# Mutating a minibinder against prefoldin subunit 4

The starting design was a helical minibinder of 63 residues, set against prefoldin subunit 4 from Plasmodiidae. Every structure and every change in binding described here was computed, not measured.

Target: MGDIKQNKYDLGLDMTVDDQKKIGKFTNLHYKEPLYEHKIKMMKENIMNIDSSIDEVSLAFDSNDIMLNIGDCFFKFDLDYIEEHLEDRKSEELANLNEMELEYKTKLNEKQKLKTELYAKFGNRIDLN

Starting design: MDKIRKLFKVLKEIFRKLTEMEKNGDKDGDKDLKKKFEKAIHKEFPGWDKEDVEDFIDYIFAD

Structure prediction before any mutation:
């Protein structure tokens, strides 16, 4: 297996296929890092907007606790439906955020591991910052 | 000439451009930069196996 890969060292350094893979993956992870941060920020802002909407609907529901006719009942049912929908939407978005944060943490750990391994092999010949 | 230093110099330049294009949501710019990077690698590293270069670029531009 290693013998087939010897002509891959024509870069003038002992760079294996595994080294190429590590360098490529590090570069991808480093480049994608701010994209993950931006996505997480946008998800957090969306959740805050959903929370604000839930608060507004809840206040309207509480203010409208006088029920005297069928029209008022239907209006309260519509508000309750809207609030339930918003709560479901919030729960879904929170699950998506948690998944994204876990994925991002995993990628940051992999990036740091690759950085350490690459510096260990190549030293000051490379700059990964 | 230290070829690994040269490679990382090219990578840092490409990385900066990739970050700017992805922040702006320009996925079509990715394809142009990928081609430009591939040409630069073939020019600067003509002895590098073409299949390995293709794999390397695929690692960099993976979604």
């Amino acid at each position: 297996m290693g013998d087939i890969k010897q002509n891959k060292y024509d870069l003038g350094l002992d760079m294996t296929v595994d080294d190429q893979k590590k360098i490529g993956k590090f570069t991808n992870l480093h480049y994608k890092e701010p994209l993950y941060e931006h996505k997480i920020k946008m998800m957090k802002e969306n959740i805050m907007n959903i929370d604000s909407s839930i608060d507004e609907v809840s206040l309207a529901f509480d203010s409208n606790d006088i029920m005297l006719n069928i029209g008022d009942c239907f209006f309260k049912f519509d508000l309750d439906y809207i609030e339930e929908h918003l709560e479901d939407r919030k729960s879904e978005e929170l699950a998506n955020l948690n998944e994204m944060e876990l994925e991002y943490k995993t990628k940051l750990n992999e990036k740091q591991k690759l950085k350490t391994e690459l510096y260990a092999k190549f030293g000051n010949r490379i700059d990964l910052n | 000439m230290d070829k690994i230093r040269k490679l990382f110099k090219v990578l840092k330049e490409i990385f900066r451009k990739l970050t700017e294009m992805e922040k702006n949501g320009d996925k079509d710019g990715d394809k142009d930069l990928k081609k430009k990077f591939e040409k630069a690698i073939h020019k600067e590293f003509p002895g590098w196996d073409k299949e390995d270069v293709e794999d390397f670029i695929d690692y960099i531009f993976a979604d």

The binder's first helix ran from the target's C-terminal tail, around Arg125 to Leu128, to a helical patch around target Tyr31. Its third helix lay along the target helix from Gln20 to Asn28, and the binder's loop residue Trp48 nestled against target Leu11, Met15 and Gln20.

Each mutant was built from and compared with the best design so far, called the reference. Residues below belong to the binder unless marked as the target's.

1. The first mutant had asparagine in place of Asp63, the terminal residue, which grazed target Lys32. It was predicted to be a far weaker binder than the reference. No reliable pose emerged. Losing a negative charge near the lysine may have mattered, but so faint a contact hardly explains the drop.

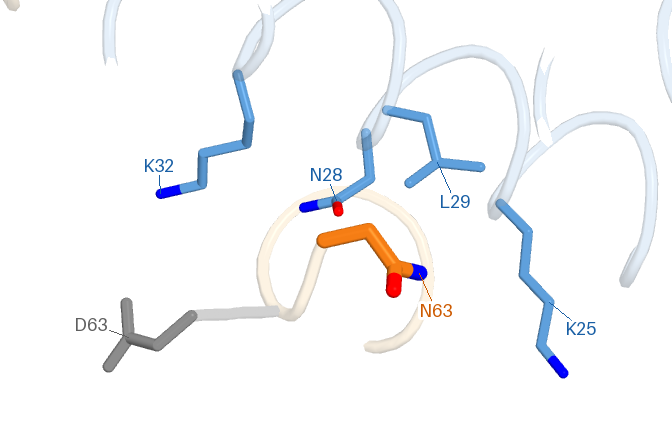
Asparagine (orange) in place of Asp63 (gray), overlaid on the earlier pose, with target Lys25, Asn28, Leu29 and Lys32 in blue. Each close-up shows one of several predicted models, with close polar atoms joined by dashes; the discussion ignores those that don't recur across predictions.

2. Valine went in place of Ile60, which rested on target Gly24 and Thr27 from the third helix and made a backbone hydrogen bond to target Asn28. This mutant showed reduced predicted binding. The shorter side chain no longer reached target Thr27, a plausible cause, though Lys12 also lost its salt bridge to target Asp127.

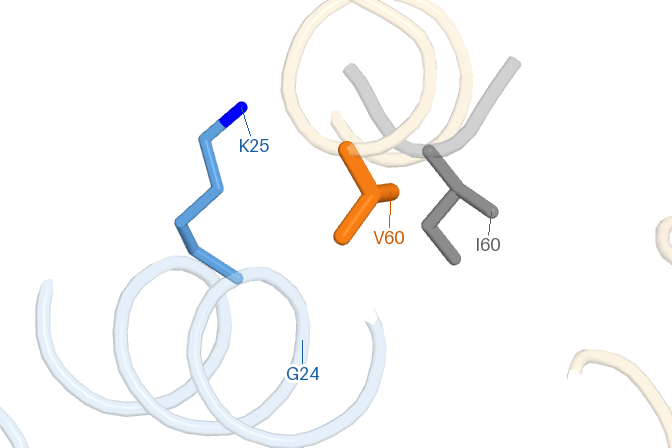
Valine in place of Ile60 near target Gly24 and Lys25, with the old binder overlaid on the new pose.

3. Isoleucine went in place of Phe8, a first-helix residue lying against target Ile23, Ile126 and Leu128. Versus the reference, this was probably the weaker binder, by a large computed margin. It could not be placed with confidence, suggesting that the starting design relied on the ring to fill this hydrophobic patch.

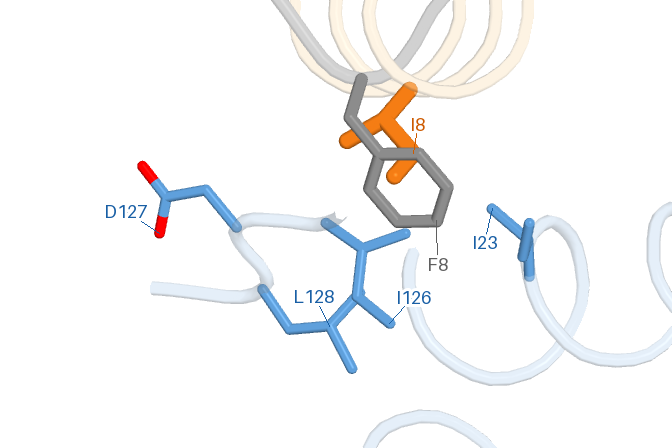
Isoleucine in place of Phe8, with target Ile23, Ile126, Asp127 and Leu128.

4. This mutant combined isoleucine in place of Phe8 with leucine in place of both Asp30 and Tyr59. Phe8 occupied its hydrophobic patch, Asp30 on the second helix brushed target Tyr31, and Tyr59 on the third covered target Lys21, Gly24 and Lys25. With these mutations, the reference was predicted to be outperformed, and all three were carried forward. Ile8 touched target Ile126, Leu30 had no steady partner, and Leu59 sat on target Lys21 and Gly24 while adding a backbone hydrogen bond to target Asn28. No single mutation can take the credit, and the contacts do not explain why Ile8 fared so differently in company.

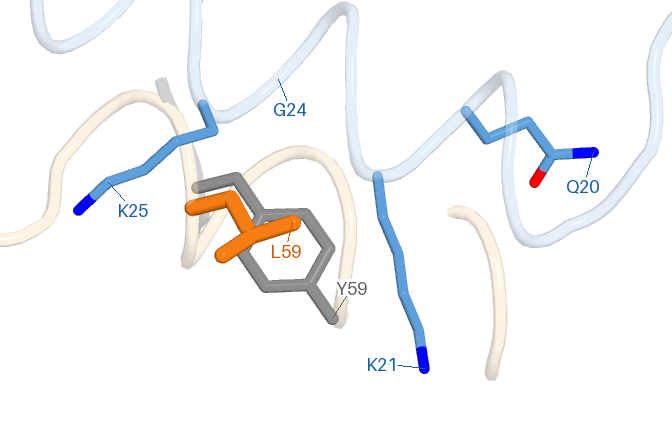
Leucine in place of Tyr59, with target Gln20, Lys21, Gly24 and Lys25.

5. Valine went in place of Arg5, which hydrogen-bonded to target Asn124 and leaned on target Arg125 from the first helix. The mutant was modelled as an equally effective binder, so the reference stayed. Val5 kept the packing without the hydrogen bonds, which were perhaps worth little because water competes for such partners.

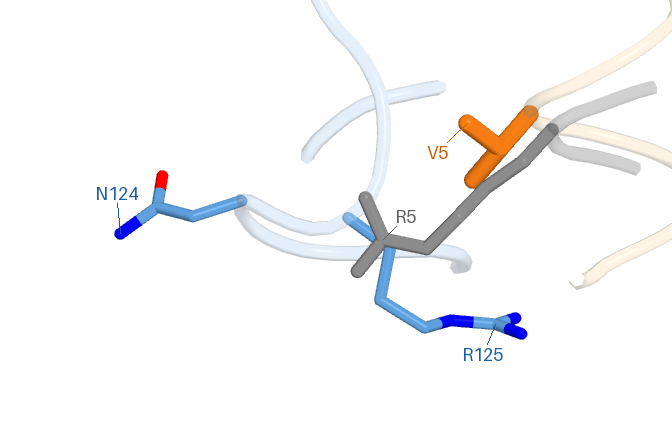
Valine in place of Arg5, beside target Asn124 and Arg125.

6. Leucine went in place of Trp48, which lay against target Leu11 and Gln20 and hydrogen-bonded to the latter. The mutant showed sharply reduced binding in the prediction. Leu48 only skimmed target Leu11, and several contacts elsewhere disappeared. Leucine has neither the broad indole ring nor its hydrogen-bond donor, so the loop probably lost its anchor.

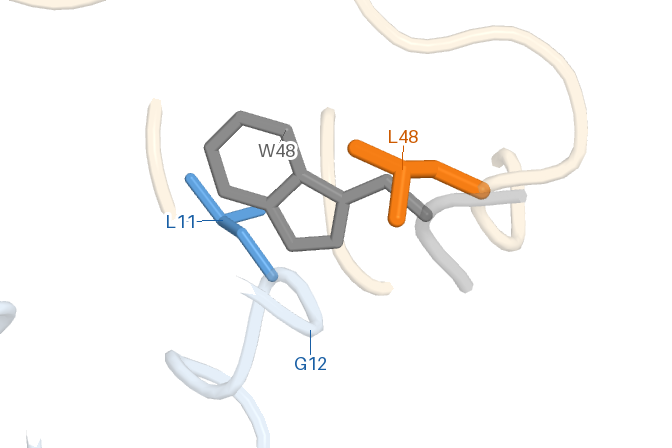
Leucine in place of Trp48 near target Leu11 and Gly12, with the old binder overlaid on the new pose.

7. Glutamate went in place of Phe15, which met target Thr27 and His30 midway along the first helix. Versus the reference, this was predicted to be the stronger binder, and it became the new reference. Glu15 kept both contacts, reached target Tyr31 and hydrogen-bonded to target His30. This fairly polar patch may suit a side chain that packs with its stem and bonds with its tip. Elsewhere, Leu7 met target Leu13 and Trp48 gained a hydrogen bond to target Asp10.

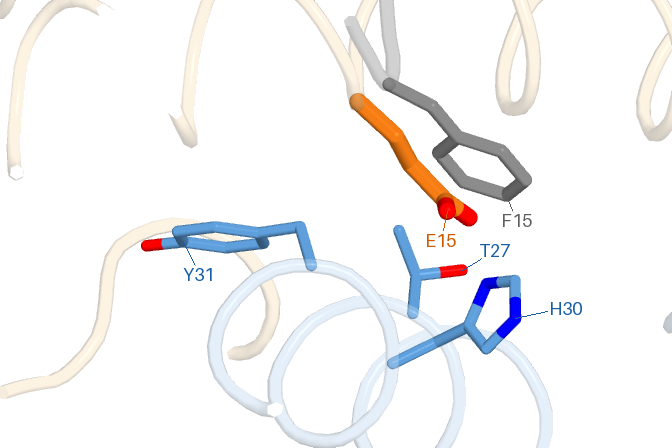
Glutamate in place of Phe15, with target Thr27, His30 and Tyr31.

8. Tyrosine returned in place of Leu59, which now covered target Lys21, Gly24 and Lys25 and bonded through the backbone to target Asn28. With this reversal, the reference was expected to be matched, and it was retained. Tyr59 kept the packing but lost the bond, while Glu22 gained one to target Tyr31. Either side chain apparently could cover the flat spot at the glycine.

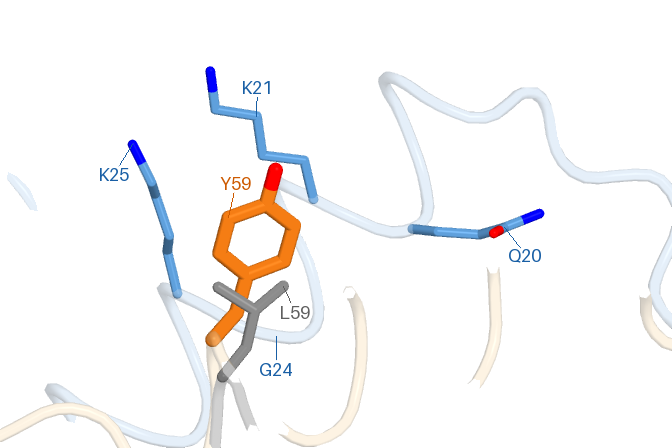
Tyrosine in place of Leu59, with target Gln20, Lys21, Gly24 and Lys25.

9. Alanine went in place of both Lys12 and Gly47, and isoleucine in place of Leu59. Lys12 had held target Asp127 by a salt bridge and a hydrogen bond, the loop's Gly47 had grazed target Asp10 and Gly12, and Leu59 had lain over target Gly24. The result was a weaker predicted binder. Ala12 touched target Tyr31 instead, Ala47 had no lasting contact, and Ile59 packed as before without the bond to target Asn28. Releasing the target's tail may have hurt, but that change was not isolated.

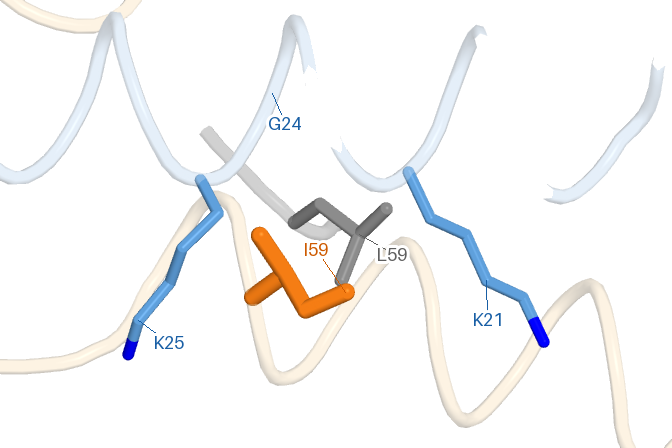
Isoleucine in place of Leu59, with target Lys21, Gly24 and Lys25.

10. Next came glutamate in place of Lys3, valine in place of Ile4 and tyrosine in place of Leu59. Lys3 had contacted target Gly12 and Leu13, Ile4 target Met15, Phe122 and Arg125, and Leu59 the patch around target Gly24. The mutant showed unchanged computed binding and was not kept. Glu3 gave up a hydrogen bond to the target's Gly12 backbone, Val4 added target Ile126, and Tyr59 lost the bond to target Asn28. Extra hydrophobic packing may have offset the losses.

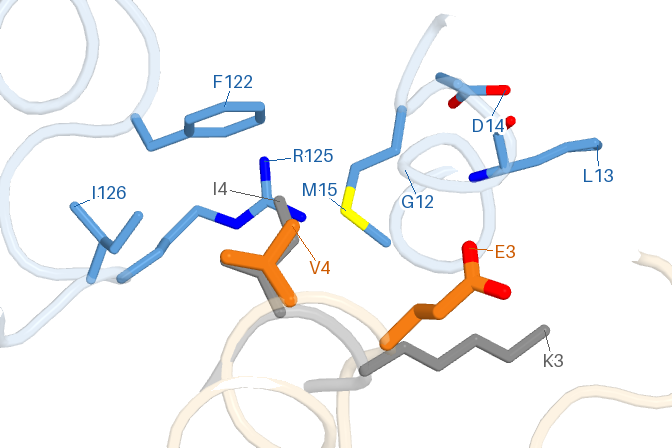
Valine in place of Ile4 and glutamate in place of Lys3, with target Gly12, Leu13, Met15, Phe122, Arg125 and Ile126.

11. Histidine went in place of Arg5, which touched target Arg125 and bonded to the backbone of target Asn124. By prediction it was probably an equally good binder, and the reference stood. His5 bonded to the backbone of target Arg125 instead. Together with the valine mutant, this suggested that the position did not need arginine.

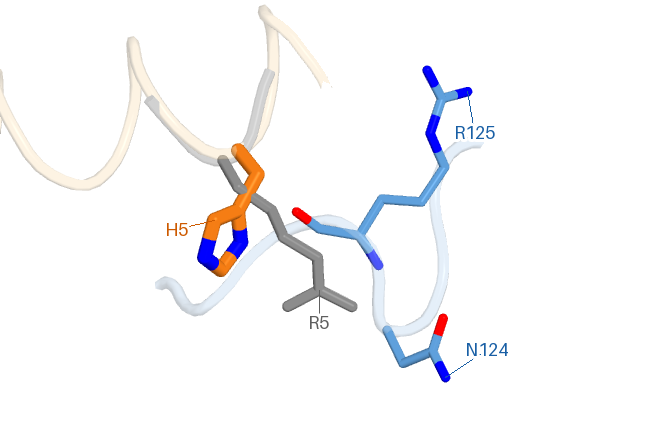
Histidine in place of Arg5, beside target Asn124 and Arg125.

12. Valine went in place of both Ile4 and Ile60, and tyrosine in place of Lys23. Ile4 had sat against target Met15, Phe122 and Arg125, Ile60 against target Gly24 and Thr27, and Lys23 just within reach of target Leu35 and His38. The reference was predicted to be matched, and it remained. Both valines preserved their packing, and Tyr23 settled onto the two residues that lysine had skimmed. Val60 reached target Thr27 this time, which may be why it was tolerated.

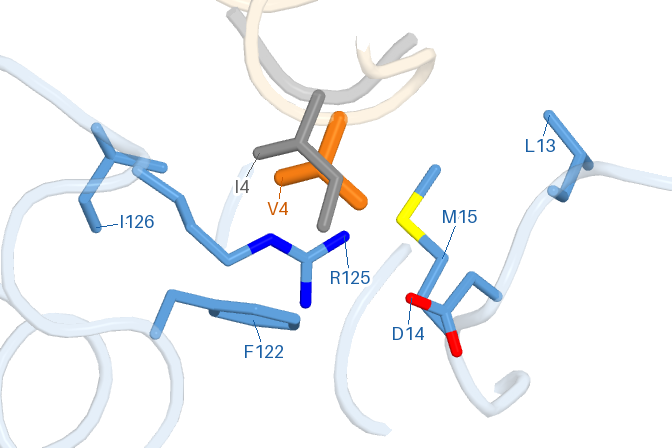
Valine in place of Ile4, with target Leu13, Met15, Phe122 and Arg125.

13. This mutant had isoleucine in place of Thr19, aspartate in place of Glu51 and valine in place of Ile60. Thr19 had bonded to the target's Tyr31 backbone and touched target Pro34 and Leu35, Glu51 had paired with target Lys5, and Ile60 had rested on target Gly24 and Thr27. It was computed to be an equally effective binder and was set aside. Ile19 lay on target Tyr31 and Pro34, Asp51 lost the salt bridge, and Val60 again reached target Thr27. Neither the threonine's bond nor that salt bridge seemed essential.

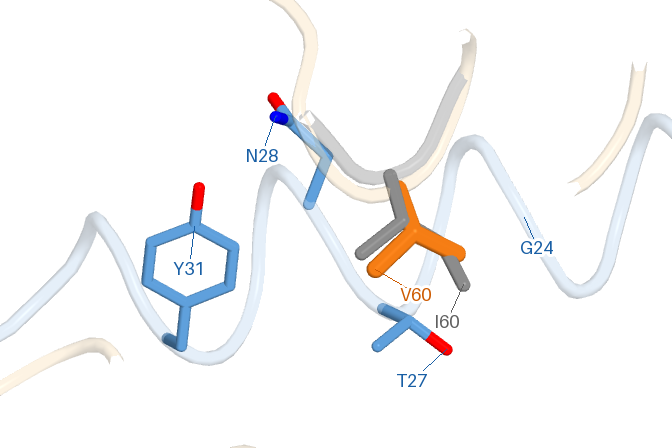
Valine in place of Ile60, with target Gly24, Thr27, Asn28 and Tyr31.

14. Valine went in place of Ile4, leucine in place of Phe45 and glutamine in place of Leu59. The old residues' partners included target Phe122, Leu13 and Gly24, respectively. The mutant showed reduced modelled binding. Val4 lost target Phe122, Leu45 kept target Leu13, and Gln59 added a bond to the target's Lys21 backbone, while Glu15 lost its bond to target His30. That loss or thinner hydrophobic packing could be responsible, but the mutations cannot be separated.

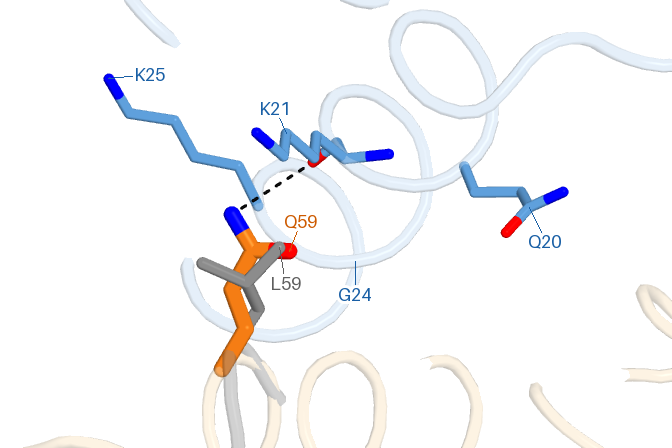
Glutamine in place of Leu59, with target Gln20, Lys21, Gly24 and Lys25.

15. Serine went in place of both Arg5 and Ile60, and tyrosine in place of Glu22. Arg5 had engaged target Asn124 and Arg125, Ile60 target Gly24 and Thr27, and Glu22 target Leu35. Versus the reference, this was predicted to be much the weaker binder. It took a different pose, with Ser5 and Tyr22 lacking steady contacts and Ser60 bonding to target Asn28 and Lys32. Removing packing at three separate sites probably undermined the original arrangement.

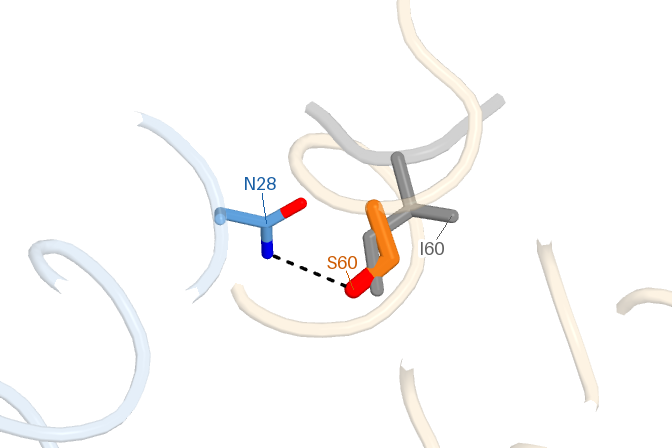
Serine in place of Ile60 near target Asn28, with the old binder overlaid on the new pose.

16. Tyrosine went in place of Leu18, a first-helix neighbour of target Tyr31. With this mutation the reference was expected to be equalled, so leucine stayed. Tyr18 rested on the same ring. Leu11 and Ile14 gained contacts while Glu15 lost some, suggesting that the larger side chain merely redistributed the packing.

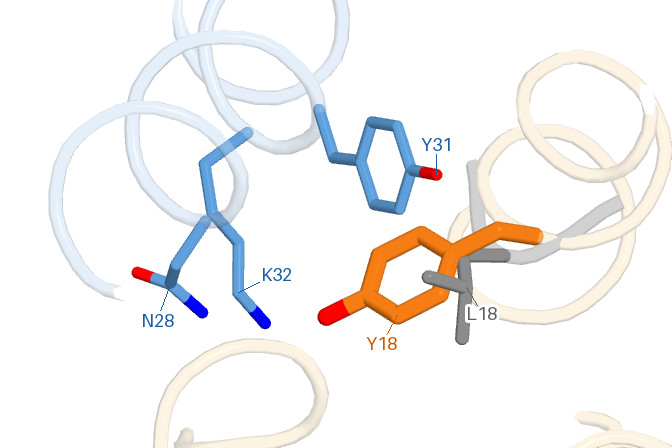
Tyrosine in place of Leu18, with target Asn28, Tyr31 and Lys32.

17. Tyrosine in place of Lys23, which skimmed target Leu35 and His38, was then tried alone. It gave an equally effective predicted binder and was not adopted. The ring again lay against both target residues, so extra contact at this edge of the interface apparently bought little.

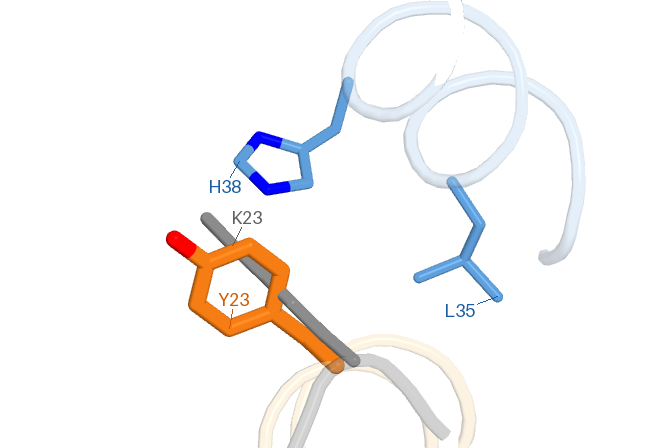
Tyrosine in place of Lys23, beside target Leu35 and His38.

18. Glutamine went in place of Leu7, which pressed against target Leu13 from the first helix. The mutant showed greatly reduced predicted binding. Gln7 only grazed target Met15, the pose shifted, Ile4 left target Arg125, and Lys12 lost its packing and hydrogen bond with target Asp127. A polar amide probably sat badly in this hydrophobic spot, unsettling the helix's hold on the target's tail.

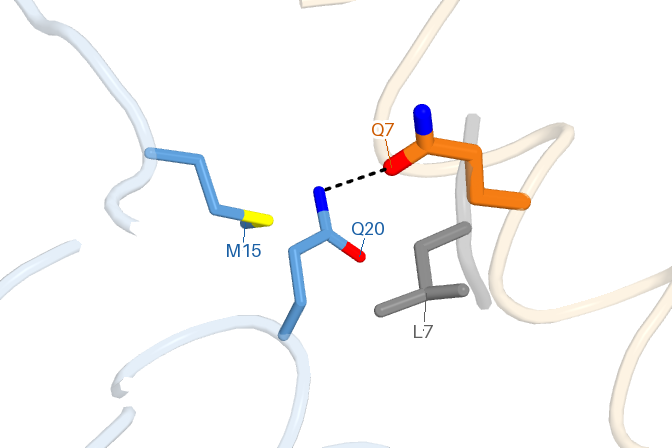
Glutamine in place of Leu7 near target Met15 and Gln20, with the old binder overlaid on the new pose.

19. Glutamine went in place of Asp2, tryptophan in place of Thr19 and threonine in place of Phe56. Asp2 had formed a salt bridge with target Arg125, Thr19 had met target Tyr31, Pro34 and Leu35, and Phe56 had covered target Gln20, Ile23 and Gly24. Against the reference, this was computed to be the weaker binder. Gln2 touched the arginine without pairing charges, Trp19 kept the packing but lost the hydrogen bond, and Thr56 scarcely reached the target. The missing phenyl ring is a plausible cause, though it was never removed alone.

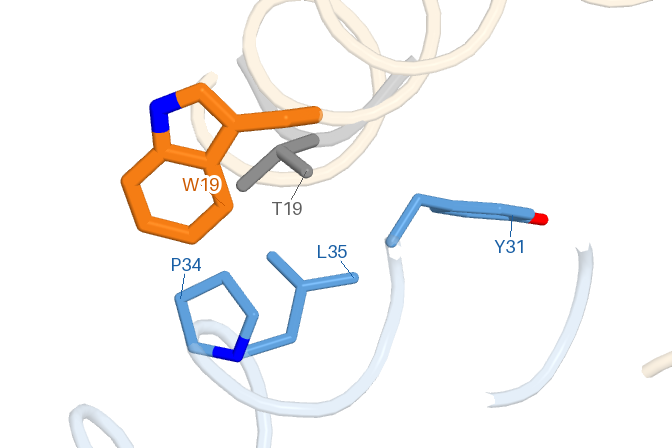
Tryptophan in place of Thr19, with target Tyr31, Pro34 and Leu35.

The best design was mutant 7, predicted to bind far better than the start. It carried isoleucine in place of Phe8, glutamate in place of Phe15, and leucine in place of both Asp30 and Tyr59.

Final design: MDKIRKLIKVLKEIERKLTEMEKNGDKDGLKDLKKKFEKAIHKEFPGWDKEDVEDFIDLIFAD

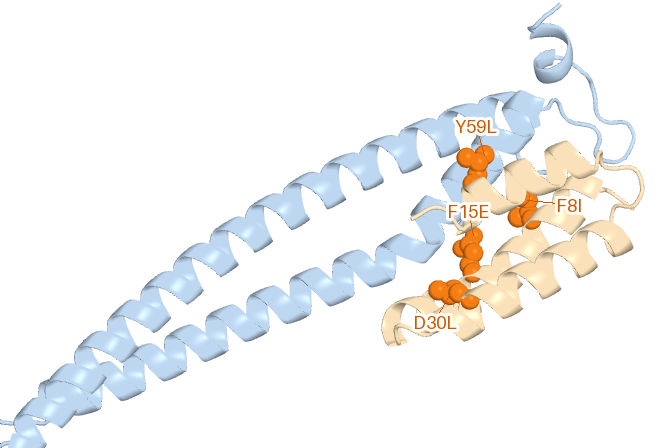
The final complex, with the target in pale blue, the binder in pale orange and the side chains that differ from the start as orange spheres.

The predictions favored a binder with hydrophobic anchors and a few well-placed polar groups. The clearest preferences were tryptophan at 48 by target Gln20 and the loop before it, a hydrophobic residue at 7 against target Leu13, and glutamate over phenylalanine at 15 by target His30. On the third helix, they favored leucine or tyrosine at 59 over target Gly24, and a hydrophobic side chain at 60 that reached target Thr27. Support for Phe56, and for Lys12 opposite target Asp127, came only from combined mutations. Positions 5, 18 and 23 accepted substitutions without predicted gain.

The changes to avoid, by these predictions, were shrinking Trp48, making Leu7 polar and, at least in the starting design, replacing Asp63 with asparagine. Position 8 depended on its surroundings: isoleucine there was strongly disfavored alone, yet belonged to the best combination.